# Nanobody designs against a SWIM-type domain-containing protein

Target, a SWIM-type domain-containing protein from the Terrabacteria group: MSKTSDALLDDPQNARAYRAMMGLIQKQLTVIVFIPGIAWVVNSTMSGKPHEYMVTKNGTWACTCPDFTKRQKPCKHIAAVKLLTEQSV

Starting nanobody, numbered sequentially along its chain: QVQLVESGGGLVQAEGSLRLSCLVSGDTFGFGLLGWYRQAPGKQREFVARILGEDIITYADSVRGRFTISKDNSKKTLYLQMGSLQPEDTAVYYCRLDLYYSYWGQGTQVTVSS

Backbone model:
Amino acid sequence: MSKTSDALLDDPQNARAYRAMMGLIQKQLTVIVFIPGIAWVVNSTMSGKPHEYMVTKNGTWACTCPDFTKRQKPCKHIAAVKLLTEQSV
Amino acid sequence: QVQLVESGGGLVQAEGSLRLSCLVSGDTFGFGLLGWYRQAPGKQREFVARILGEDIITYADSVRGRFTISKDNSKKTLYLQMGSLQPEDTAVYYCRLDLYYSYWGQGTQVTVSS
């Protein structure tokens, strides 16, 4: 992390997206299609322990992880699925 | 503040080559998914290529095999090497950084004459 990263990552949504990016690069997050276009399984070892979460898009994005369940706003698992699956502008 | 500046556009004959550059200001270069998009006159902006990290690369079908995305971390520059150019590749080419939000450059014009 450089000093100038602090401004972009001060936004919590950007911070979550960044963590998703690093998780994907480091292979600590993996995404498996469960129902095409609708549901994905996200396996995570980012905490040091394996966790399995379900990400869904049925009108709105949702995730079974504690972060999403508590906040009801996009988590890093949703960000990871979006980074891998969305290609539109 | 994120700034992305494209360069390297110009006029080139069909079957020719160009390399586009995108300089990413500050230390934002390493933060996100970097990519190239293009918009032809009267058409919707479309995806061209993207890179995450060093090896997670995706191309649009229309450019696969002709274009190569790359980056130079020391220069904080994203590249698009365009080969076998056709008139249909004529467009304004945009660099984009994706985190949760998307951050766009101003674009560089590429014109391919037949």

All structures and binding effects described here are computed, and none has been measured.

## Design 1

How does L52->W/Y103->I change the starting design?

Result: Predicted affinity falls sharply. In the starting binder, L52 in CDR2 rests against target M21, L24 and I25, while Y103 in CDR3 touches target L8 and hydrogen-bonds to N14. The variant cannot be placed reliably. Tryptophan may crowd the helix, and isoleucine lacks a hydrogen-bonding side chain, but neither explanation is isolated.

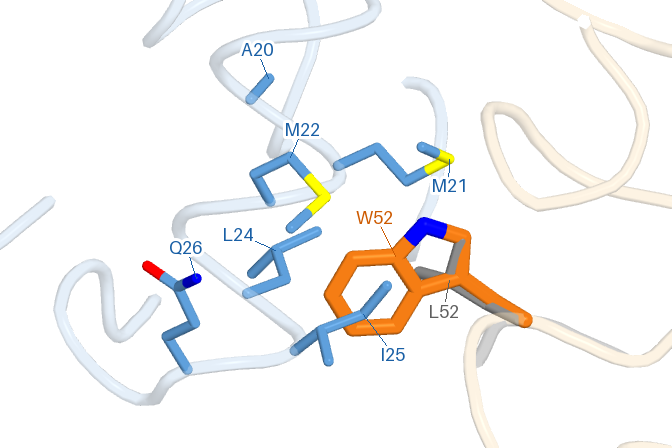
L52->W is overlaid on the earlier pose near target M21, L24 and I25, with the old side chain gray, the new one orange and target residues blue. Here and below, any dashes link polar atoms that lie close in one sampled model; some don't hold up in repeat predictions, and the text doesn't count them.

## Design 2

What does G53->I/Y103->Q do?

Result: This design is expected to be a much weaker binder than the starting one, which remains the incumbent. Binder G53 only grazes target I25, and isoleucine adds a branched side chain there. Glutamine removes the ring that meets target L8. With no dependable model of the complex, the cause stays open.

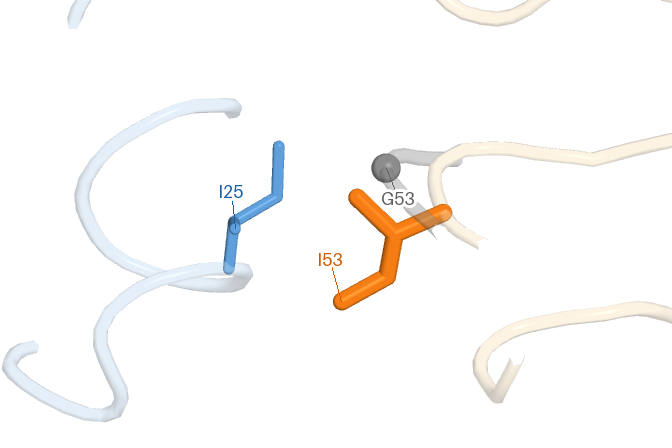
G53->I is overlaid on the earlier pose beside target I25.

## Design 3

How does the binder fare with F31->I/L33->K/T58->L/Y100->M?

Result: The modelled interface improves greatly, and this design becomes the incumbent. In CDR1, I31 keeps phenylalanine's contact with target S5 and trades L9 for L8 and Y18. Binder K33 still lies against target L83 and adds a hydrogen bond to its backbone, plausibly because lysine offers both a long carbon chain and a donor at its tip.

In CDR2, L58 settles against target Q87, which threonine hardly reached. In CDR3, M100 retains the contact with target Q13 and the backbone hydrogen bond to N14. All four substitutions carry forward, and none can be credited alone.

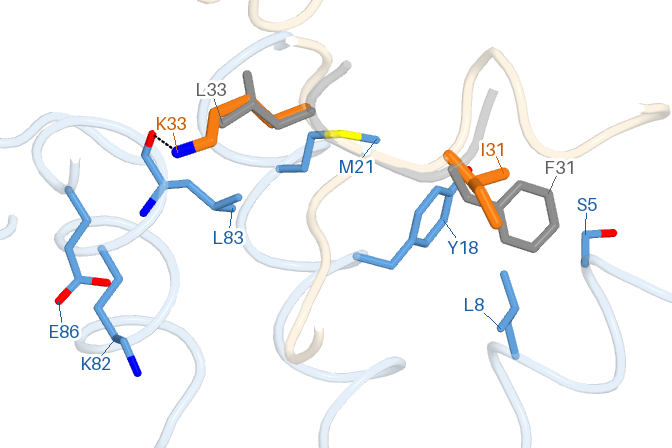
F31->I/L33->K is shown with target S5, L8, Y18 and L83.

## Design 4

What follows from I31->A/R50->S/L58->N/Y103->F?

Result: The combination is predicted to be very harmful. The binder repositions, and A31 leaves target S5, L8 and Y18 to skim M21, M22 and I25. Binder S50 loses arginine's hydrogen bond to the target L84 backbone, N58 only brushes target Q87, and F103 leaves target L8. Shortening side chains in both CDR1 and CDR2 probably removes support at separate sites.

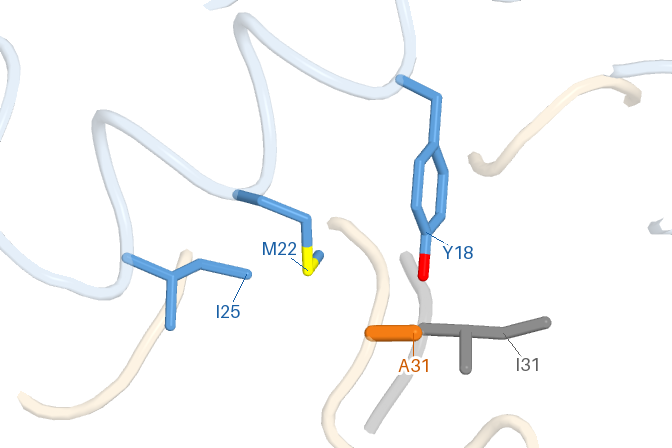
I31->A is shown near target Y18, M22 and I25, with the old binder overlaid on the new pose.

## Design 5

What is the effect of R96->Y/M100->F in CDR3?

Result: Predicted affinity drops far below the incumbent's. Binder R96 hydrogen-bonds to the target S88 backbone, whereas Y96 bonds to E86. Binder F100 touches target L8 and N14 but loses Q13 and the backbone hydrogen bond. The reoriented binder gains a salt bridge from K33 to target E86, which apparently cannot make up for lost CDR1 contacts with target T4 and S5.

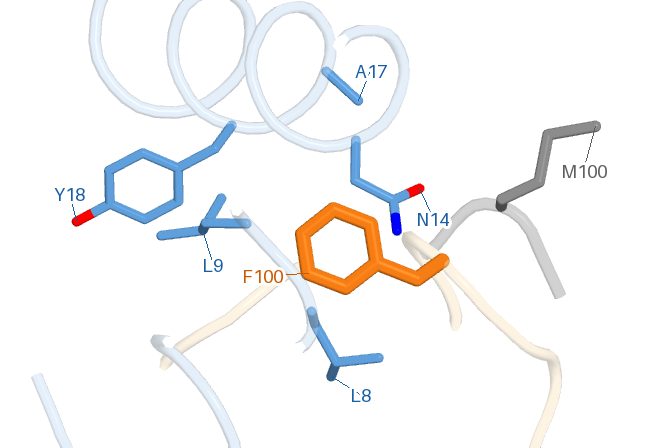
M100->F is shown near target L8, L9 and N14, with the old binder overlaid on the new pose.

## Design 6

How does G30->L/Y103->N compare with the incumbent?

Result: The modelled interface deteriorates badly. Binder G30 lies at the edge of target M21 and Y103 against target L8, yet neither replacement keeps a lasting contact. Binder K33 also loses its hydrogen bond to target L83. Glycine may permit a CDR1 shape that leucine disfavors, though the loss of tyrosine could matter as much.

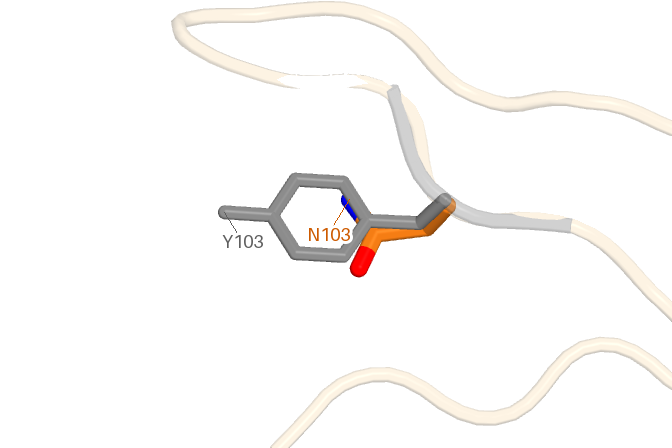
Y103->N is shown with the old binder overlaid on the new pose and no target residue near enough to draw.

## Design 7

What happens with D27->Y/L99->F/Y101->R/Y103->F?

Result: A much weaker binder is expected. In CDR1, Y27 gives up aspartate's hydrogen bonds to target S2 and S5. In CDR3, F99 moves from target N14, A17 and Y18 to S5, Y18 and M21 as the binder changes position. Binder R101 loses tyrosine's hydrogen bond to target D11, and F103 disengages. The larger ring at 99 may fit the helix poorly, but the other losses confound this reading.

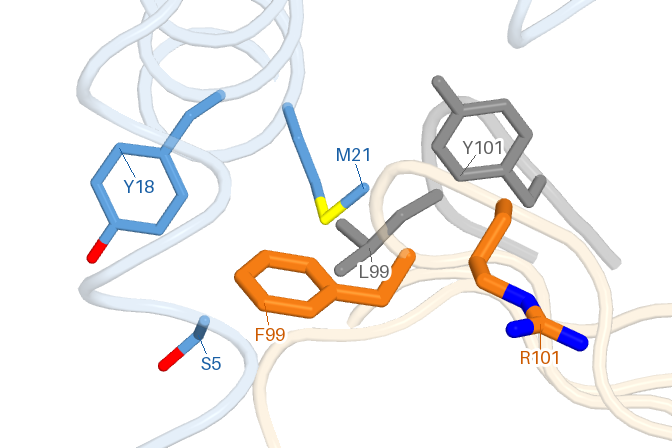
L99->F/Y101->R is shown with target S5, Y18 and M21, the old binder overlaid on the new pose.

## Design 8

What does M100->L/Y101->F do in CDR3?

Result: Predicted affinity falls steeply. Both new side chains meet target L8, while binder position 100 loses its backbone hydrogen bond to target N14 and position 101 its bond to target D11. CDR1 hydrogen bonds to target S5 vanish too. The nonpolar pair may draw the loop toward L8 and away from its polar partners.

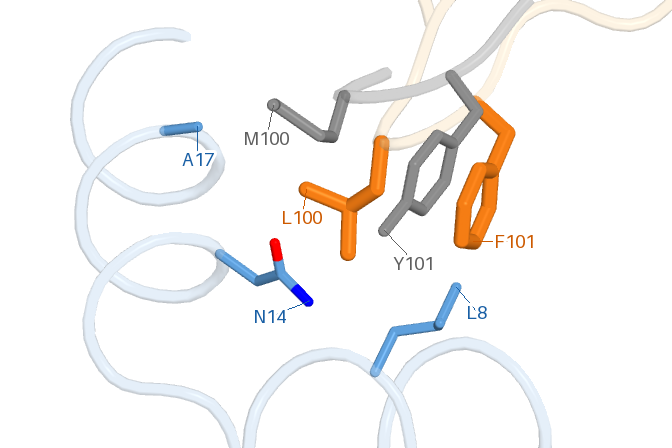
M100->L/Y101->F is shown near target L8, N14 and A17, with the old binder overlaid on the new pose.

## Design 9

How does the incumbent respond to G53->E/Y101->R?

Result: The pair is predicted to be helpful, and both substitutions enter the new incumbent. Binder E53 rests against target I25, which glycine scarcely reached, presumably using the carbon portion of its side chain. Binder R101 drops tyrosine's contacts with target D11 and N14 and finds no stable partner, so that tyrosine appears dispensable. Binder L99 regains target L8 but loses A17. These mixed changes only partly explain the gain.

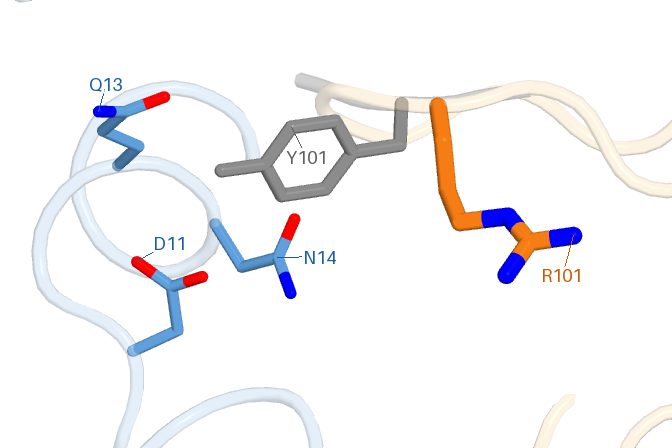
Y101->R is shown near target D11, Q13 and N14.

## Design 10

What comes of I31->N/G32->S/I56->R/M100->Y?

Result: This design is expected to bind far more weakly. No reliable complex emerges, so only the old contacts are informative. Binder I31 meets target S5, L8 and Y18, G32 grazes target M21, I56 meets target L24, and M100 lies along target Q13 and N14. Putting polar groups at the two isoleucine sites could spoil hydrophobic packing, although no single substitution can be blamed.

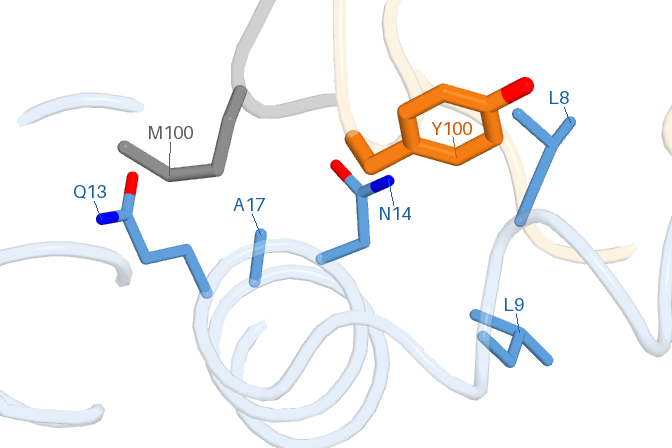
M100->Y is overlaid on the earlier pose near target Q13, N14 and A17.

## Design 11

How does D27->R/L52->F fare?

Result: The substitutions are predicted to be strongly harmful, and the binding geometry is uncertain. Arginine replaces a short acceptor for target S2 and S5 with a long, positively charged donor. Phenylalanine adds bulk where binder L52 meets target M21. Together with Design 1, this hints at limited room at position 52, though neither design tests it alone.

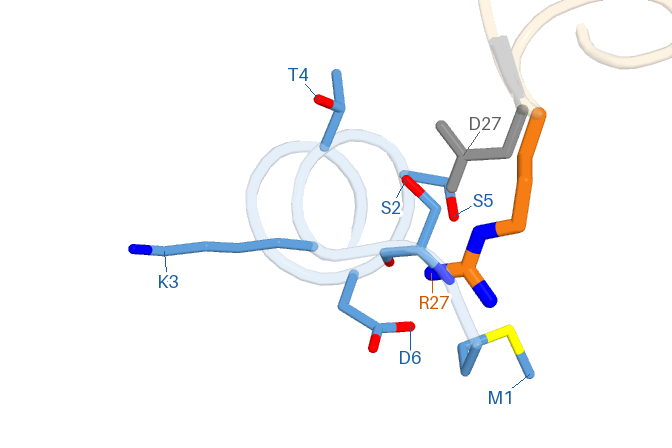
D27->R is overlaid on the earlier pose near target S2, T4 and S5.

## Design 12

What does I31->W/Y103->M change?

Result: The modelled interface deteriorates markedly. Binder W31 still reaches target S5 and Y18, exchanging L8 for L9, and M103 loses tyrosine's faint contact with target L8. Elsewhere, binder K33 loses its hydrogen bond to target L83, and binder L99 leaves target N14. Tryptophan may keep its local contacts at the cost of displacing its neighbors.

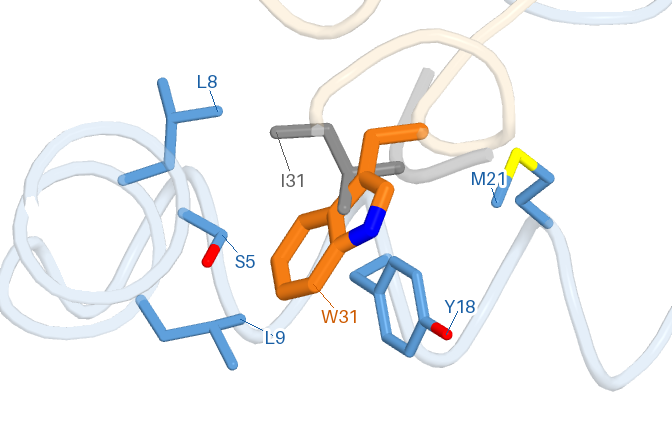
I31->W is shown among target S5, L8, L9 and Y18.

## Design 13

What is the outcome of I31->P/K33->R/D55->E/Y103->F?

Result: There is a large fall in predicted affinity. Binder R33 preserves lysine's interactions with target L83. However, the binder moves, P31 merely skims target I25, and F103 is out of contact. In CDR2, E55 loses aspartate's salt bridge to target K27 despite having the same charge. Proline may distort CDR1, so the broken bridge need not reflect glutamate's extra length.

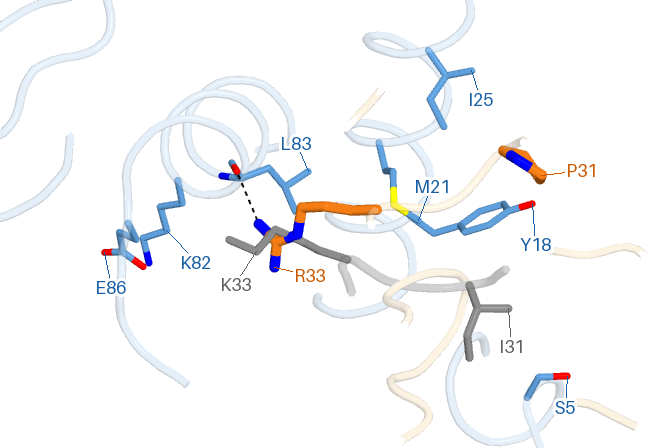
I31->P/K33->R is shown with target S5, Y18, I25 and L83.

## Design 14

How does I31->L/D55->V affect the binder?

Result: It is expected to be a far weaker binder, and its placement is unresolved. Leucine keeps position 31 hydrophobic but branches differently from the isoleucine that meets target S5, L8 and Y18. Valine cannot form the salt bridge with target K27. Losing that charge pair is a plausible cause, though shape at 31 may contribute.

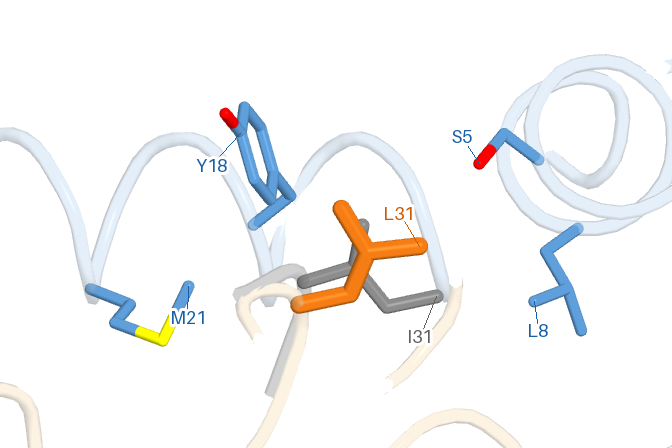
I31->L is shown near target S5, L8, Y18 and M21.

## Design 15

What does M100->Y/R101->D do in CDR3?

Result: Predicted affinity rises, and the incumbent takes both substitutions. Binder Y100 keeps methionine's contacts with target Q13 and N14 and adds a hydrogen bond to Q13. Binder D101 forms a backbone hydrogen bond to target N14, where arginine had no lasting contact. It also sits near the like-charged target D11, so better loop placement seems a likelier explanation than charge. M100->Y also appears in Design 10, suggesting that the accompanying substitutions caused the loss there.

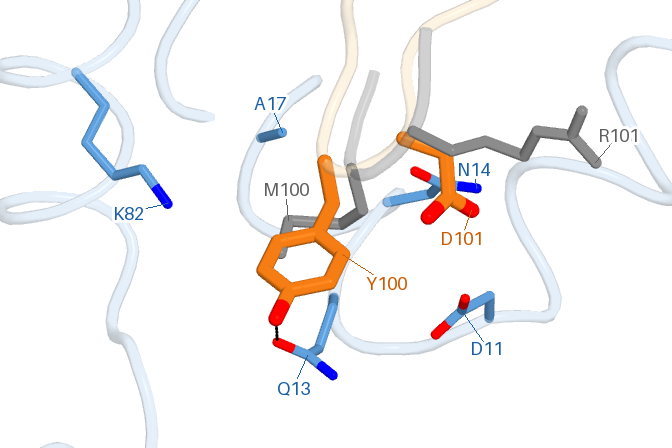
M100->Y/R101->D is shown with target D11, Q13 and N14.

## Design 16

What follows from D98->N/L99->V/Y100->F/Y103->H?

Result: These CDR3 substitutions are predicted to be highly harmful. Binder N98 loses a marginal contact with target L83, V99 gives up leucine's contacts with target L8, N14, A17 and Y18, and H103 leaves target L8. Binder F100 turns toward target L8 and L9, losing the hydrogen bonds to Q13 and N14. Valine may be too short to reach the helices.

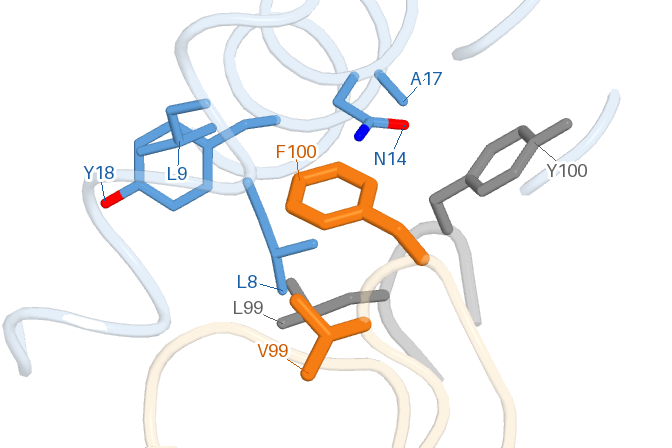
L99->V/Y100->F is shown near target L8, N14 and Y18, with the old binder overlaid on the new pose.

## Design 17

How does I31->Q/G32->P/L99->F/Y100->P compare with the incumbent?

Result: The modelled interface deteriorates severely. The binder sits differently, with Q31 only brushing target M21 and I25 and P32 out of contact. Binder F99 trades target L8 for M21, and P100 touches only target L8. Proline has neither a hydroxyl nor a backbone NH, which may explain the lost hydrogen bonds to target Q13 and N14.

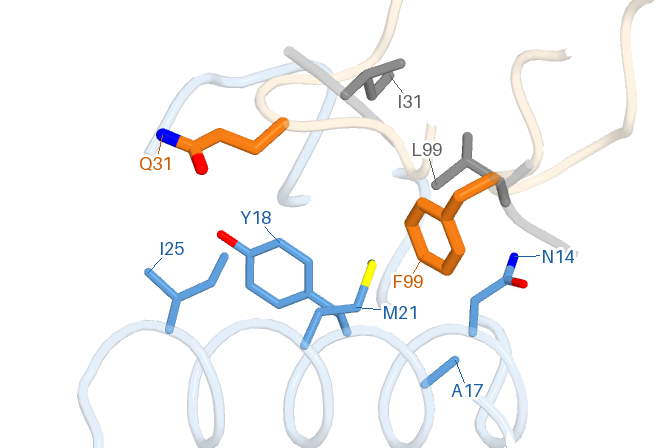
I31->Q/L99->F is shown near target Y18, M21 and I25, with the old binder overlaid on the new pose.

## Design 18

What is the effect of Y100->F/Y103->R?

Result: Predicted affinity falls a long way. Binder F100 again lies against target L8, L9 and N14 without tyrosine's hydrogen bonds. Binder R103 and V2 both lose contact with target L8. Phenylalanine at 100 moves toward L8 in every design containing it, suggesting that tyrosine's hydroxyl helps hold the ring by target Q13.

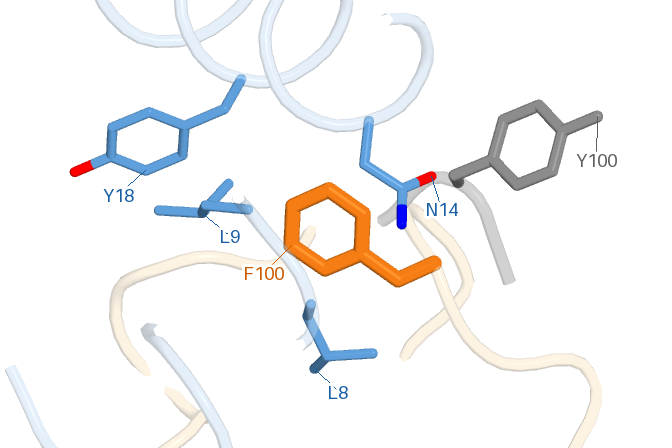
Y100->F is shown near target L8, L9 and N14, with the old binder overlaid on the new pose.

## The final design

Design 15 is the best overall, with a confidently modelled interface and much higher predicted affinity than the start. Its net change is F31->I/L33->K/G53->E/T58->L/Y101->D, as position 100 returns to tyrosine.

Final sequence: QVQLVESGGGLVQAEGSLRLSCLVSGDTFGIGKLGWYRQAPGKQREFVARILEEDIILYADSVRGRFTISKDNSKKTLYLQMGSLQPEDTAVYYCRLDLYDSYWGQGTQVTVSS

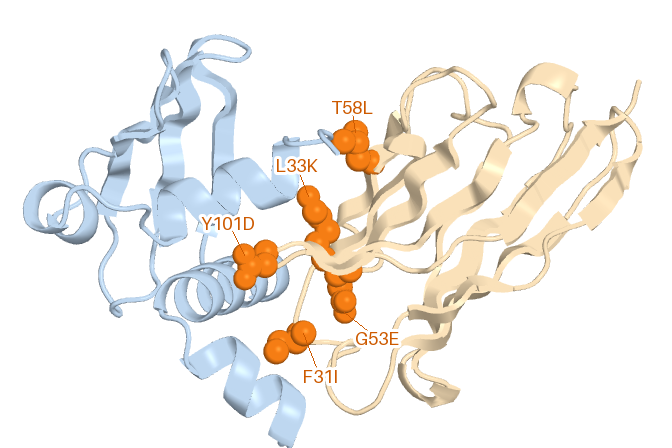
The whole final complex is shown with the target pale blue, the binder pale orange and side chains that differ from the start as orange spheres.

## What this target wants

Because every design combines substitutions, preferences at single positions are inferences. On the target's N-terminal helices, the predictions favor medium-sized hydrophobic side chains at binder I31 and L99, covering target L8, L9, A17 and Y18, with binder Y103 beside L8. They favor hydrogen bonds around this patch, from binder D27 to target S2 and S5, and from binder Y100 and the position 101 backbone to target Q13 and N14. Position 101 tolerates varied side chains.

In CDR2, the models favor aliphatic contact from binder L52, E53 and I56 with target L24 and I25, and an acidic D55 facing target K27. Near the target's C-terminus, they favor long donors at binder K33, R50 and R96 for the backbone of target L83, L84 and S88, with binder L58 against target Q87.

The predictions argue against large rings at binder 52 and 99, tiny, polar or very bulky residues at 31, phenylalanine at 100, proline in the contact loops, and replacing D27, D55 or Y103.